Interviewer: The target is a DUF892 family protein from Flavobacterium sp., possibly just one domain of it: MITTKNNQPNQNKTDNSFQKHIESKNCNAFLDELIDIYNSEKNLNVTLPEMIKNAHDTETEKALTTHLKFTQEHIKRLEDFFVSINQPVN

The starting binder is a nanobody: QVQLQESGGGLVQPGGSLRLSCAASGSLLSFSLLGWYRQPPGKQREWVATIDSLGIAIYADSVKGRFAISRDNAKNTVYLQMNDLKPEDTAVYYCNAISVSSDSWGQGTQVTVSS

The two are predicted to dock like this:
Amino acid sequence: MITTKNNQPNQNKTDNSFQKHIESKNCNAFLDELIDIYNSEKNLNVTLPEMIKNAHDTETEKALTTHLKFTQEHIKRLEDFFVSINQPVN
Amino acid sequence: QVQLQESGGGLVQPGGSLRLSCAASGSLLSFSLLGWYRQPPGKQREWVATIDSLGIAIYADSVKGRFAISRDNAKNTVYLQMNDLKPEDTAVYYCNAISVSSDSWGQGTQVTVSS
Repeated sequence: MITTKNNQPNQNKTDNSFQKHIESKNCNAFLDELIDIYNSEKNLNVTLPEMIKNAHDTETEKALTTHLKFTQEHIKRLEDFFVSINQPVN
Repeated sequence: QVQLQESGGGLVQPGGSLRLSCAASGSLLSFSLLGWYRQPPGKQREWVATIDSLGIAIYADSVKGRFAISRDNAKNTVYLQMNDLKPEDTAVYYCNAISVSSDSWGQGTQVTVSS
């Protein structure tokens, strides 16, 4: 299980500056991980159609096609998330 | 050419658990997807789960929530944790590794779920 926790006191300006630094640092690491996942999913979206063409039997083709469908859904959810935080990747 | 060998099958009661292992003779990093399939008695082989190089996993509806696929790239091993087993999970389970250019299969391991 991945646990990421912000320390969240919203006290005075000094505390707010420290809290924003912590939140920015956590957000950058989290966003970097999501960008890596996004790039991997984009690459799989390109390679899966070729793997499907080369599949040796119907059950393998079904598995790859299902994985492609979920890959595309994951890409869309990631893109929607990045738009929602004003960090579009497209 | 990578060789795959499954292990960990056996007889288990309904509601029980088993963990299957699939050892590869070489690096798993050259494959786009790793997976598990099963062939129930008298039926065609059916897909169970796939996992990509970042650990993102997709499951057939019949096993979702009960089975978990994982990988250990350092040990060149793929796992299938099977929980809350049911008689309909009885099958020979096969490990598979797929890239654009290759498609490798193991020999299978028997799982029998019976009271």

How does it sit?

Designer: Against a mostly helical surface. Numbering each chain sequentially, CDR1 touches the target's Met51 and His67, CDR2 reaches Ile37, Ser40, Glu41, His67 and Phe70, and CDR3 meets Glu50, Met51, Asn54 and His56. The framework leans on the target's Glu59, Thr60, Ala63 and Thr66, with a salt bridge to Asp57. Every structure and binding effect here is computed, not measured.

Interviewer: The binder's Leu33, in CDR1, rests on the target's Met51 and His67. True or false: Leu33→Tyr would favor binding.

Designer: False; it is predicted to disfavor binding. No reliable pose emerges, so the new contacts are unknown. The ring may be too bulky here.

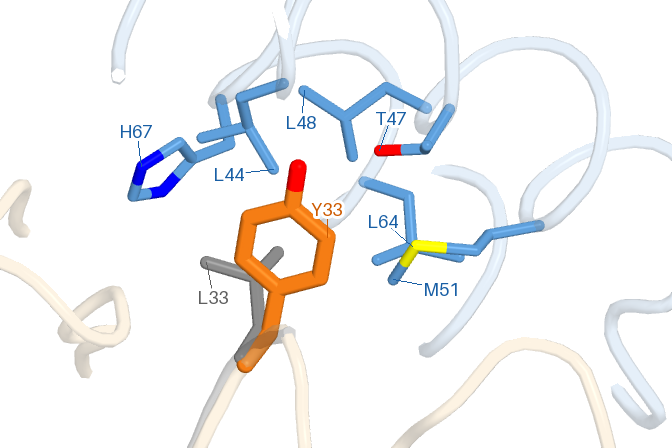
Leu33→Tyr overlaid on the earlier pose near target Met51 and His67, with the old side chain gray, the new orange and target residues blue. These views use one predicted model apiece and draw its polar contacts as dashes; a bond that most other predictions lack is treated as absent in the text.

Interviewer: What would you expect from Leu33→Glu, at that same contact?

Designer: Weaker binding, probably, and the placement is uncertain. Burying a charge beside the target's Met51 would mean shedding water with little in return.

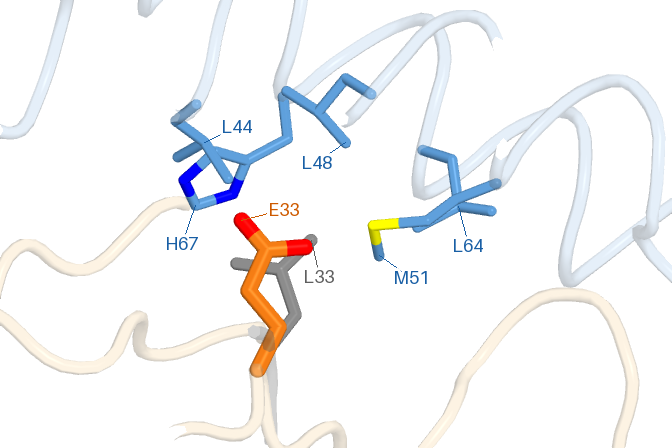
Leu33→Glu overlaid on the earlier pose near target Met51 and His67.

Interviewer: Is Leu33→Gly, which removes that side chain, expected to keep, gain or lose binding?

Designer: It is likely to lose binding, with no trustworthy pose. Glycine presumably leaves a gap and loosens the loop.

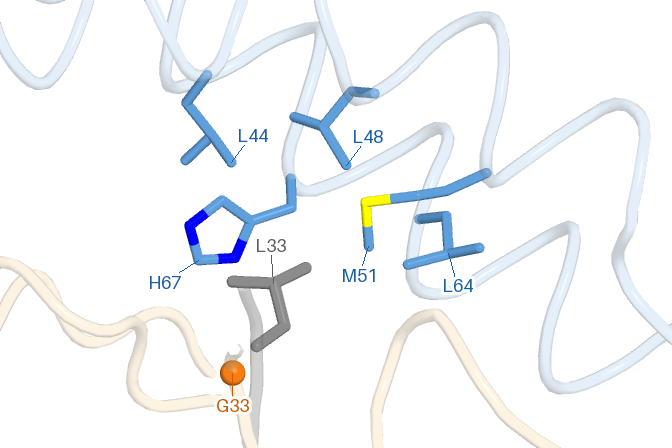
Leu33→Gly overlaid on the earlier pose near target Leu48, Met51 and His67.

Interviewer: In CDR3, Val100 touches the target's Glu50 and makes a backbone hydrogen bond to Asn54. Would Val100→Tyr compromise the hold?

Designer: Yes, the prediction is a weaker hold. The mutant has no dependable pose, which leaves the cause open.

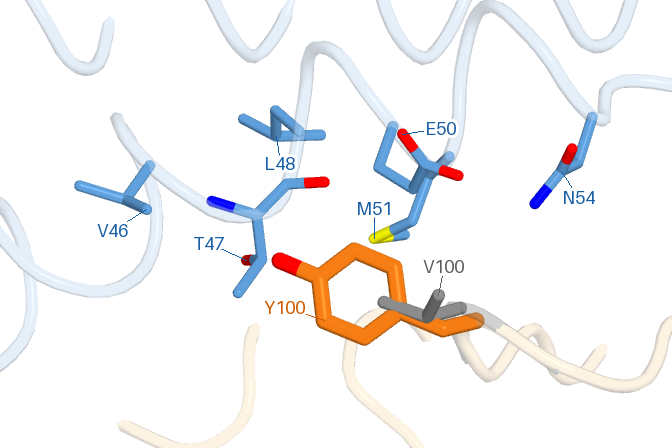
Val100→Tyr overlaid on the earlier pose near target Glu50 and Asn54.

Interviewer: Ser32, in CDR1, lies against the target's Met51. True or false: Ser32→Leu binds less tightly than the baseline.

Designer: True, as modelled, and its position is unresolved. Leucine might seem a natural partner for methionine, but this spot may suit a polar group better.

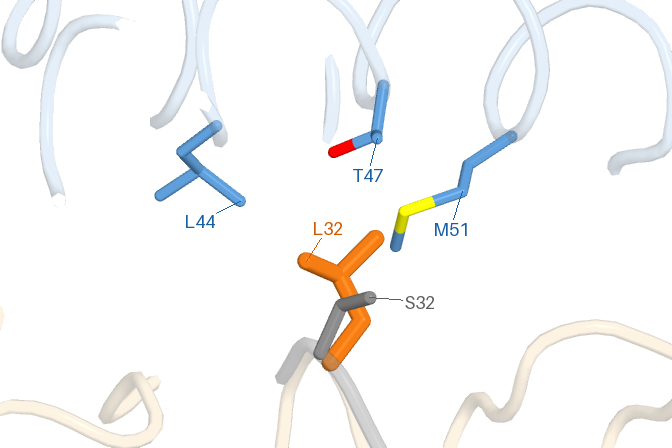
Ser32→Leu overlaid on the earlier pose near target Thr47 and Met51.

Interviewer: True or false: Ser32→Asn, at the same Met51 contact, would favor binding.

Designer: True, by the prediction, and it becomes the baseline. Asn32 still touches the target's Met51, so the contacts don't explain the gain. Perhaps the amide offers more surface than serine while staying comfortable in water.

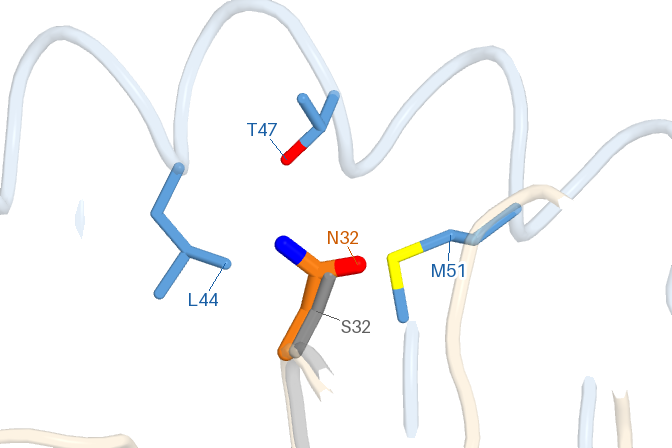
Ser32→Asn beside target Leu44, Thr47 and Met51.

Interviewer: With Asn32 now against the target's Met51, what would you expect from Asn32→Phe?

Designer: Much weaker predicted binding, with no convincing pose. Together with leucine, that suggests large hydrophobic groups fit poorly here.

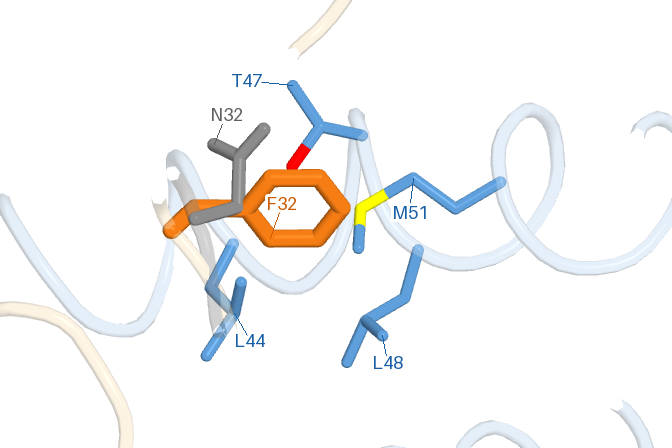
Asn32→Phe overlaid on the earlier pose near target Thr47 and Met51.

Interviewer: Val100 now touches the target's Thr47 and Glu50, still bonding to Asn54 through its backbone. Does Val100→His keep, gain or lose binding?

Designer: It is expected to lose a great deal. Without a credible pose, I can't say why.

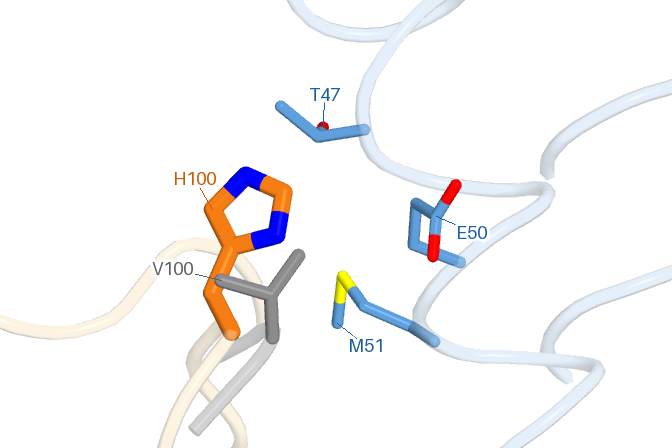
Val100→His beside target Thr47, Glu50 and Met51.

Interviewer: Back to Leu33, on the target's Met51 and His67. Would Leu33→Ile compromise the hold?

Designer: Unlikely; the modelled hold tightens, and this mutation is carried forward with Asn32. Ile33 nestles against the target's Leu48, Leu64 and His67. The binder's Asp52 also gains contact with His67, while its Leu54 trades the target's Ile37 for Glu41. Branching closer to the backbone probably fits this hydrophobic patch better at the same size.

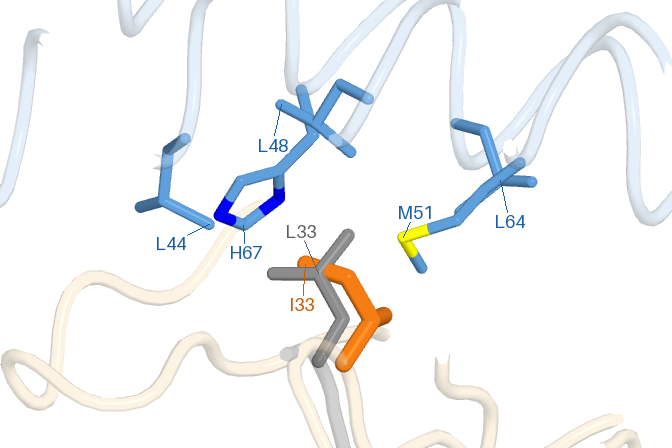
Leu33→Ile among target Leu48, Met51, Leu64 and His67.

Interviewer: Starting from Ile33 on those two leucines and His67, true or false: Ile33→Pro binds less tightly.

Designer: True, far less tightly in the prediction. The nanobody adopts a different pose, with Pro33 on the target's Leu44 and Thr47. Proline may distort the loop and be too short to fill the original patch.

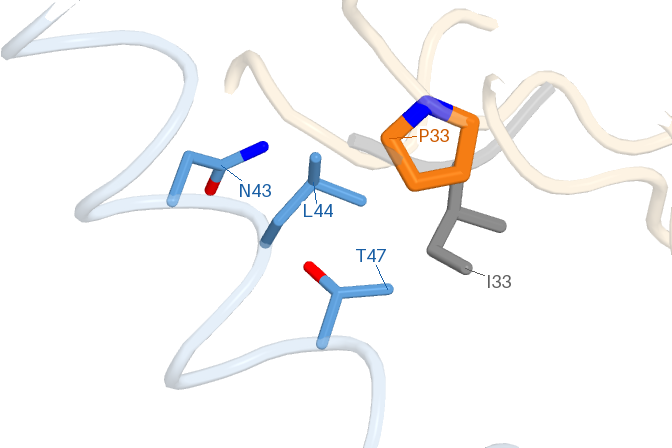
Ile33→Pro near target Asn43, Leu44 and Thr47, with the old binder overlaid on the new pose.

Interviewer: In this baseline, Val100 touches the target's Thr47 and keeps its backbone bond to Asn54. True or false: Val100→Tyr would favor binding here.

Designer: False; computed binding is about unchanged, so valine stays. Tyr100 touches Thr47 without the Asn54 bond, and the binder's Asp52 no longer sits close to the target's like-charged Glu41. Those effects may cancel. The same mutation scored as a loss earlier, so its effect seems to depend on the surrounding design.

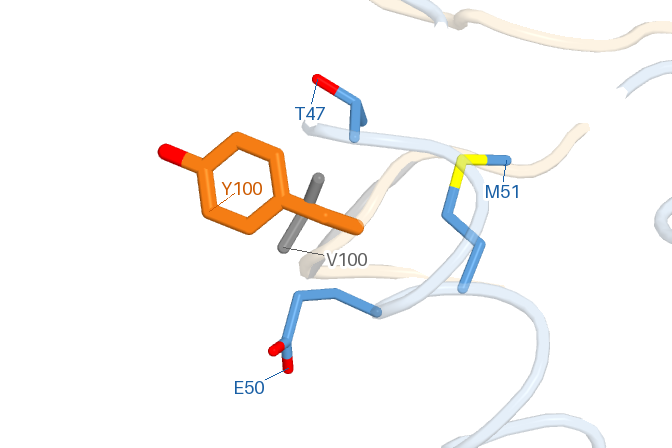
Val100→Tyr beside target Thr47, Glu50 and Met51.

Interviewer: Asp52, in CDR2, lies near that Glu41, touches the target's Leu44 and His67, and hydrogen-bonds to His67. What would you expect from Asp52→Leu?

Designer: Expect far weaker binding, with no settled pose. Leucine removes the charge repulsion but cannot make the hydrogen bond, which may matter more.

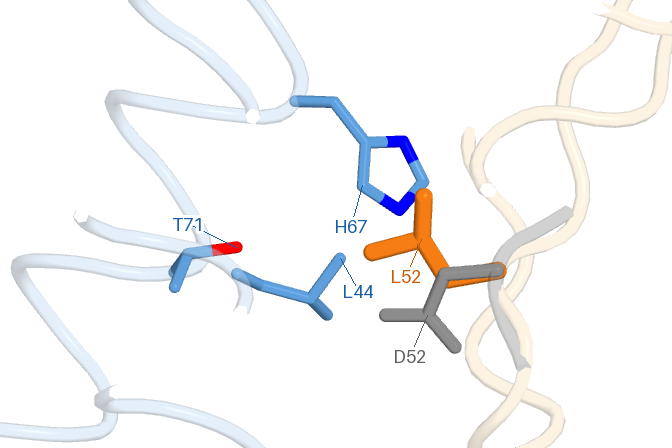
Asp52→Leu overlaid on the earlier pose near target Leu44, His67 and Thr71.

Interviewer: Does Ile33→Tyr, against the target's Leu48, Leu64 and His67, keep, gain or lose binding?

Designer: The prediction is a heavy loss, with no clear placement. Tyrosine fares poorly here in both backgrounds, consistent with a snug site.

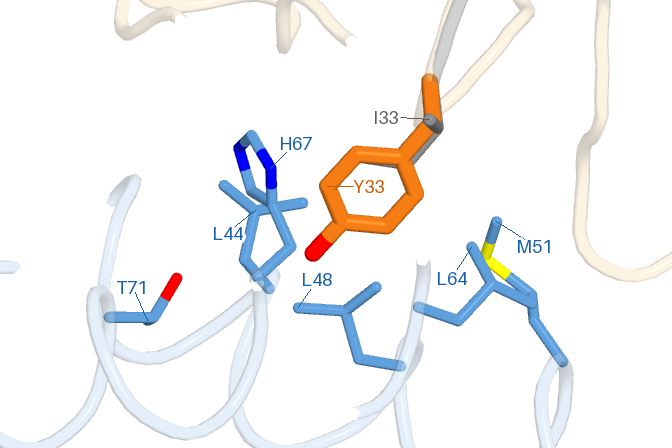
Ile33→Tyr overlaid on the earlier pose near target Leu48, Leu64 and His67.

Interviewer: Ile58, in CDR2, rests on the target's His67 and Phe70. Would Ile58→Gln compromise the hold?

Designer: Unlikely; the hold probably stays about the same, and isoleucine remains. Gln58 touches the target's Thr66 and His67, giving up Phe70. The binder's Trp47 gains packing on the target's Glu59, and the Asp52 repulsion with Glu41 disappears, possibly compensating.

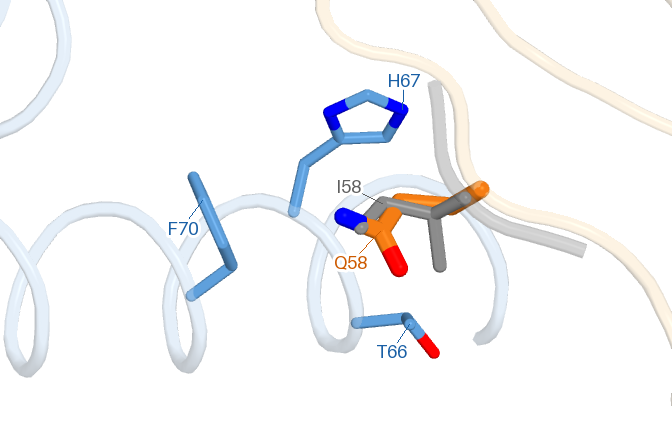
Ile58→Gln beside target Thr66, His67 and Phe70.

Interviewer: From those same contacts, true or false: Ile58→Tyr binds less tightly.

Designer: True, as computed. Tyr58 keeps both and adds a hydrogen bond to the target's Glu41, while the binder's Ile33, Ile56 and Ile98 gain contacts. But its Tyr37 loses the target's Glu59, Trp47 loses its backbone bond to that residue, and Asp52 stops packing on His67. The ring may shift the nanobody at the framework's expense.

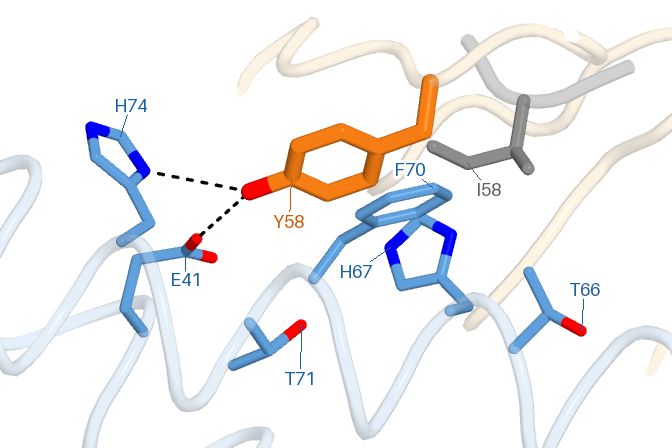
Ile58→Tyr beside target Glu41, His67 and Phe70.

Interviewer: Thr50, in CDR2, hydrogen-bonds to the target's His67. True or false: Thr50→Tyr would favor binding.

Designer: False; it is predicted to disfavor binding strongly, and the pose is doubtful. Tyrosine has a hydroxyl too, but probably holds it too far out for that bond.

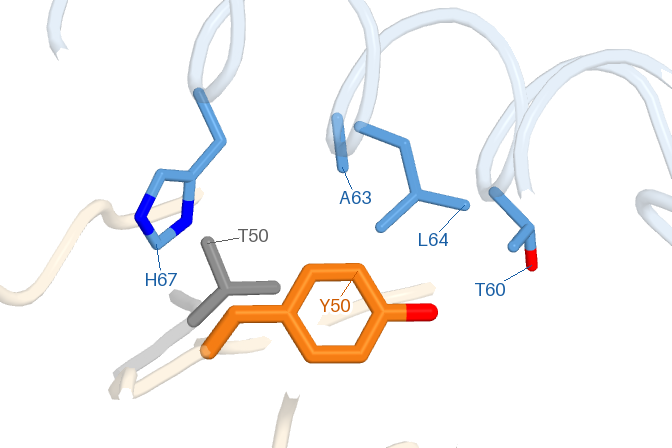
Thr50→Tyr beside target Ala63, Leu64 and His67.

Interviewer: What would you expect from Thr50→Ala, at the same hydrogen bond?

Designer: Much weaker modelled binding, again without a reliable pose. Alanine can hardly crowd anything, so the two mutants together point to a need for a correctly placed hydroxyl.

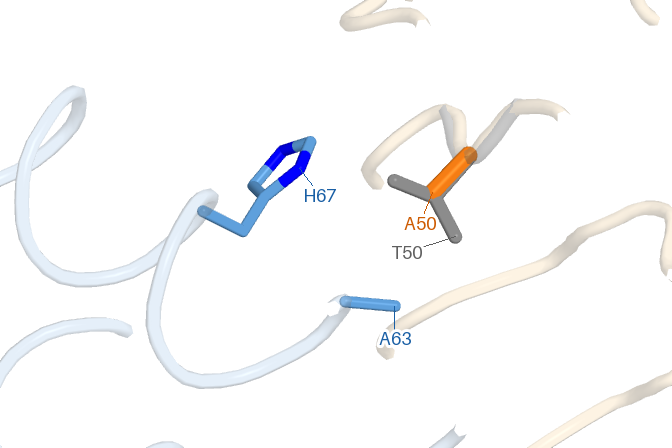
Thr50→Ala overlaid on the earlier pose near target Ala63 and His67.

Interviewer: Ile56, in CDR2, currently touches the target's His74. Does Ile56→Thr keep, gain or lose binding?

Designer: It is likely to gain binding, and it becomes the baseline. Thr56 stays on His74. The binder's Thr50 adds packing on the target's His67, though its Ile98 loses the target's Leu64. A smaller, more polar residue may suit this edge and let CDR2 settle closer.

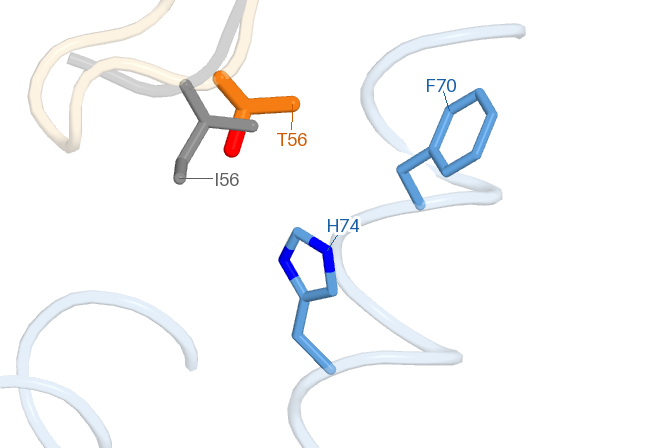
Ile56→Thr beside target Phe70 and His74.

Interviewer: Which design is best overall?

Designer: Ser32→Asn/Leu33→Ile/Ile56→Thr, predicted to bind far better than the start, with a confidently modelled interface: QVQLQESGGGLVQPGGSLRLSCAASGSLLSFNILGWYRQPPGKQREWVATIDSLGTAIYADSVKGRFAISRDNAKNTVYLQMNDLKPEDTAVYYCNAISVSSDSWGQGTQVTVSS

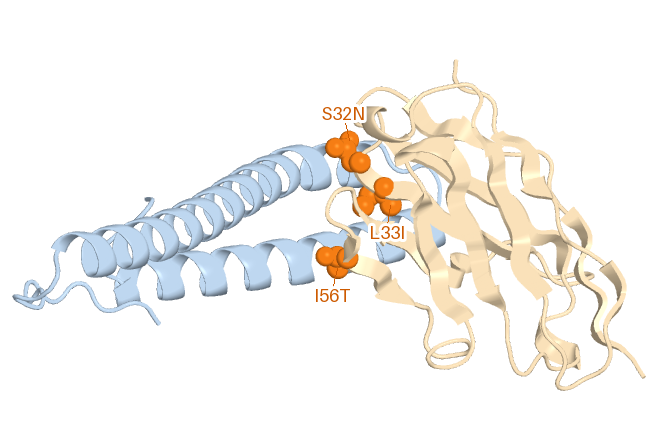
The whole final complex, target pale blue and binder pale orange, with side chains that differ from the start as orange spheres.

Interviewer: What does this target want from a binder?

Designer: The predictions favor a close fit around the target's His67. That means a compact, branched hydrophobe at binder position 33, with Ile filling the patch of Leu48, Met51, Leu64 and His67, and Thr at 50 to hydrogen-bond to the histidine. They favor modest polar residues at the edges: Asn32 on the target's Met51 and Thr56 on His74. Asp52 is preferred over leucine despite the nearby negative charge, and position 58 accepts Ile or Gln. The framework's Tyr37 and Trp47, against the target's Glu59, look worth preserving, though neither is mutated directly.

They argue against large hydrophobes at 32, against tyrosine, glutamate, glycine or proline at 33, and against tyrosine or alanine at 50. Tyrosine at 58 and histidine at 100 are also disfavored, and tyrosine at 100 is neutral at best. No added aromatic ring improves predicted binding; the gains come from small adjustments of shape and polarity.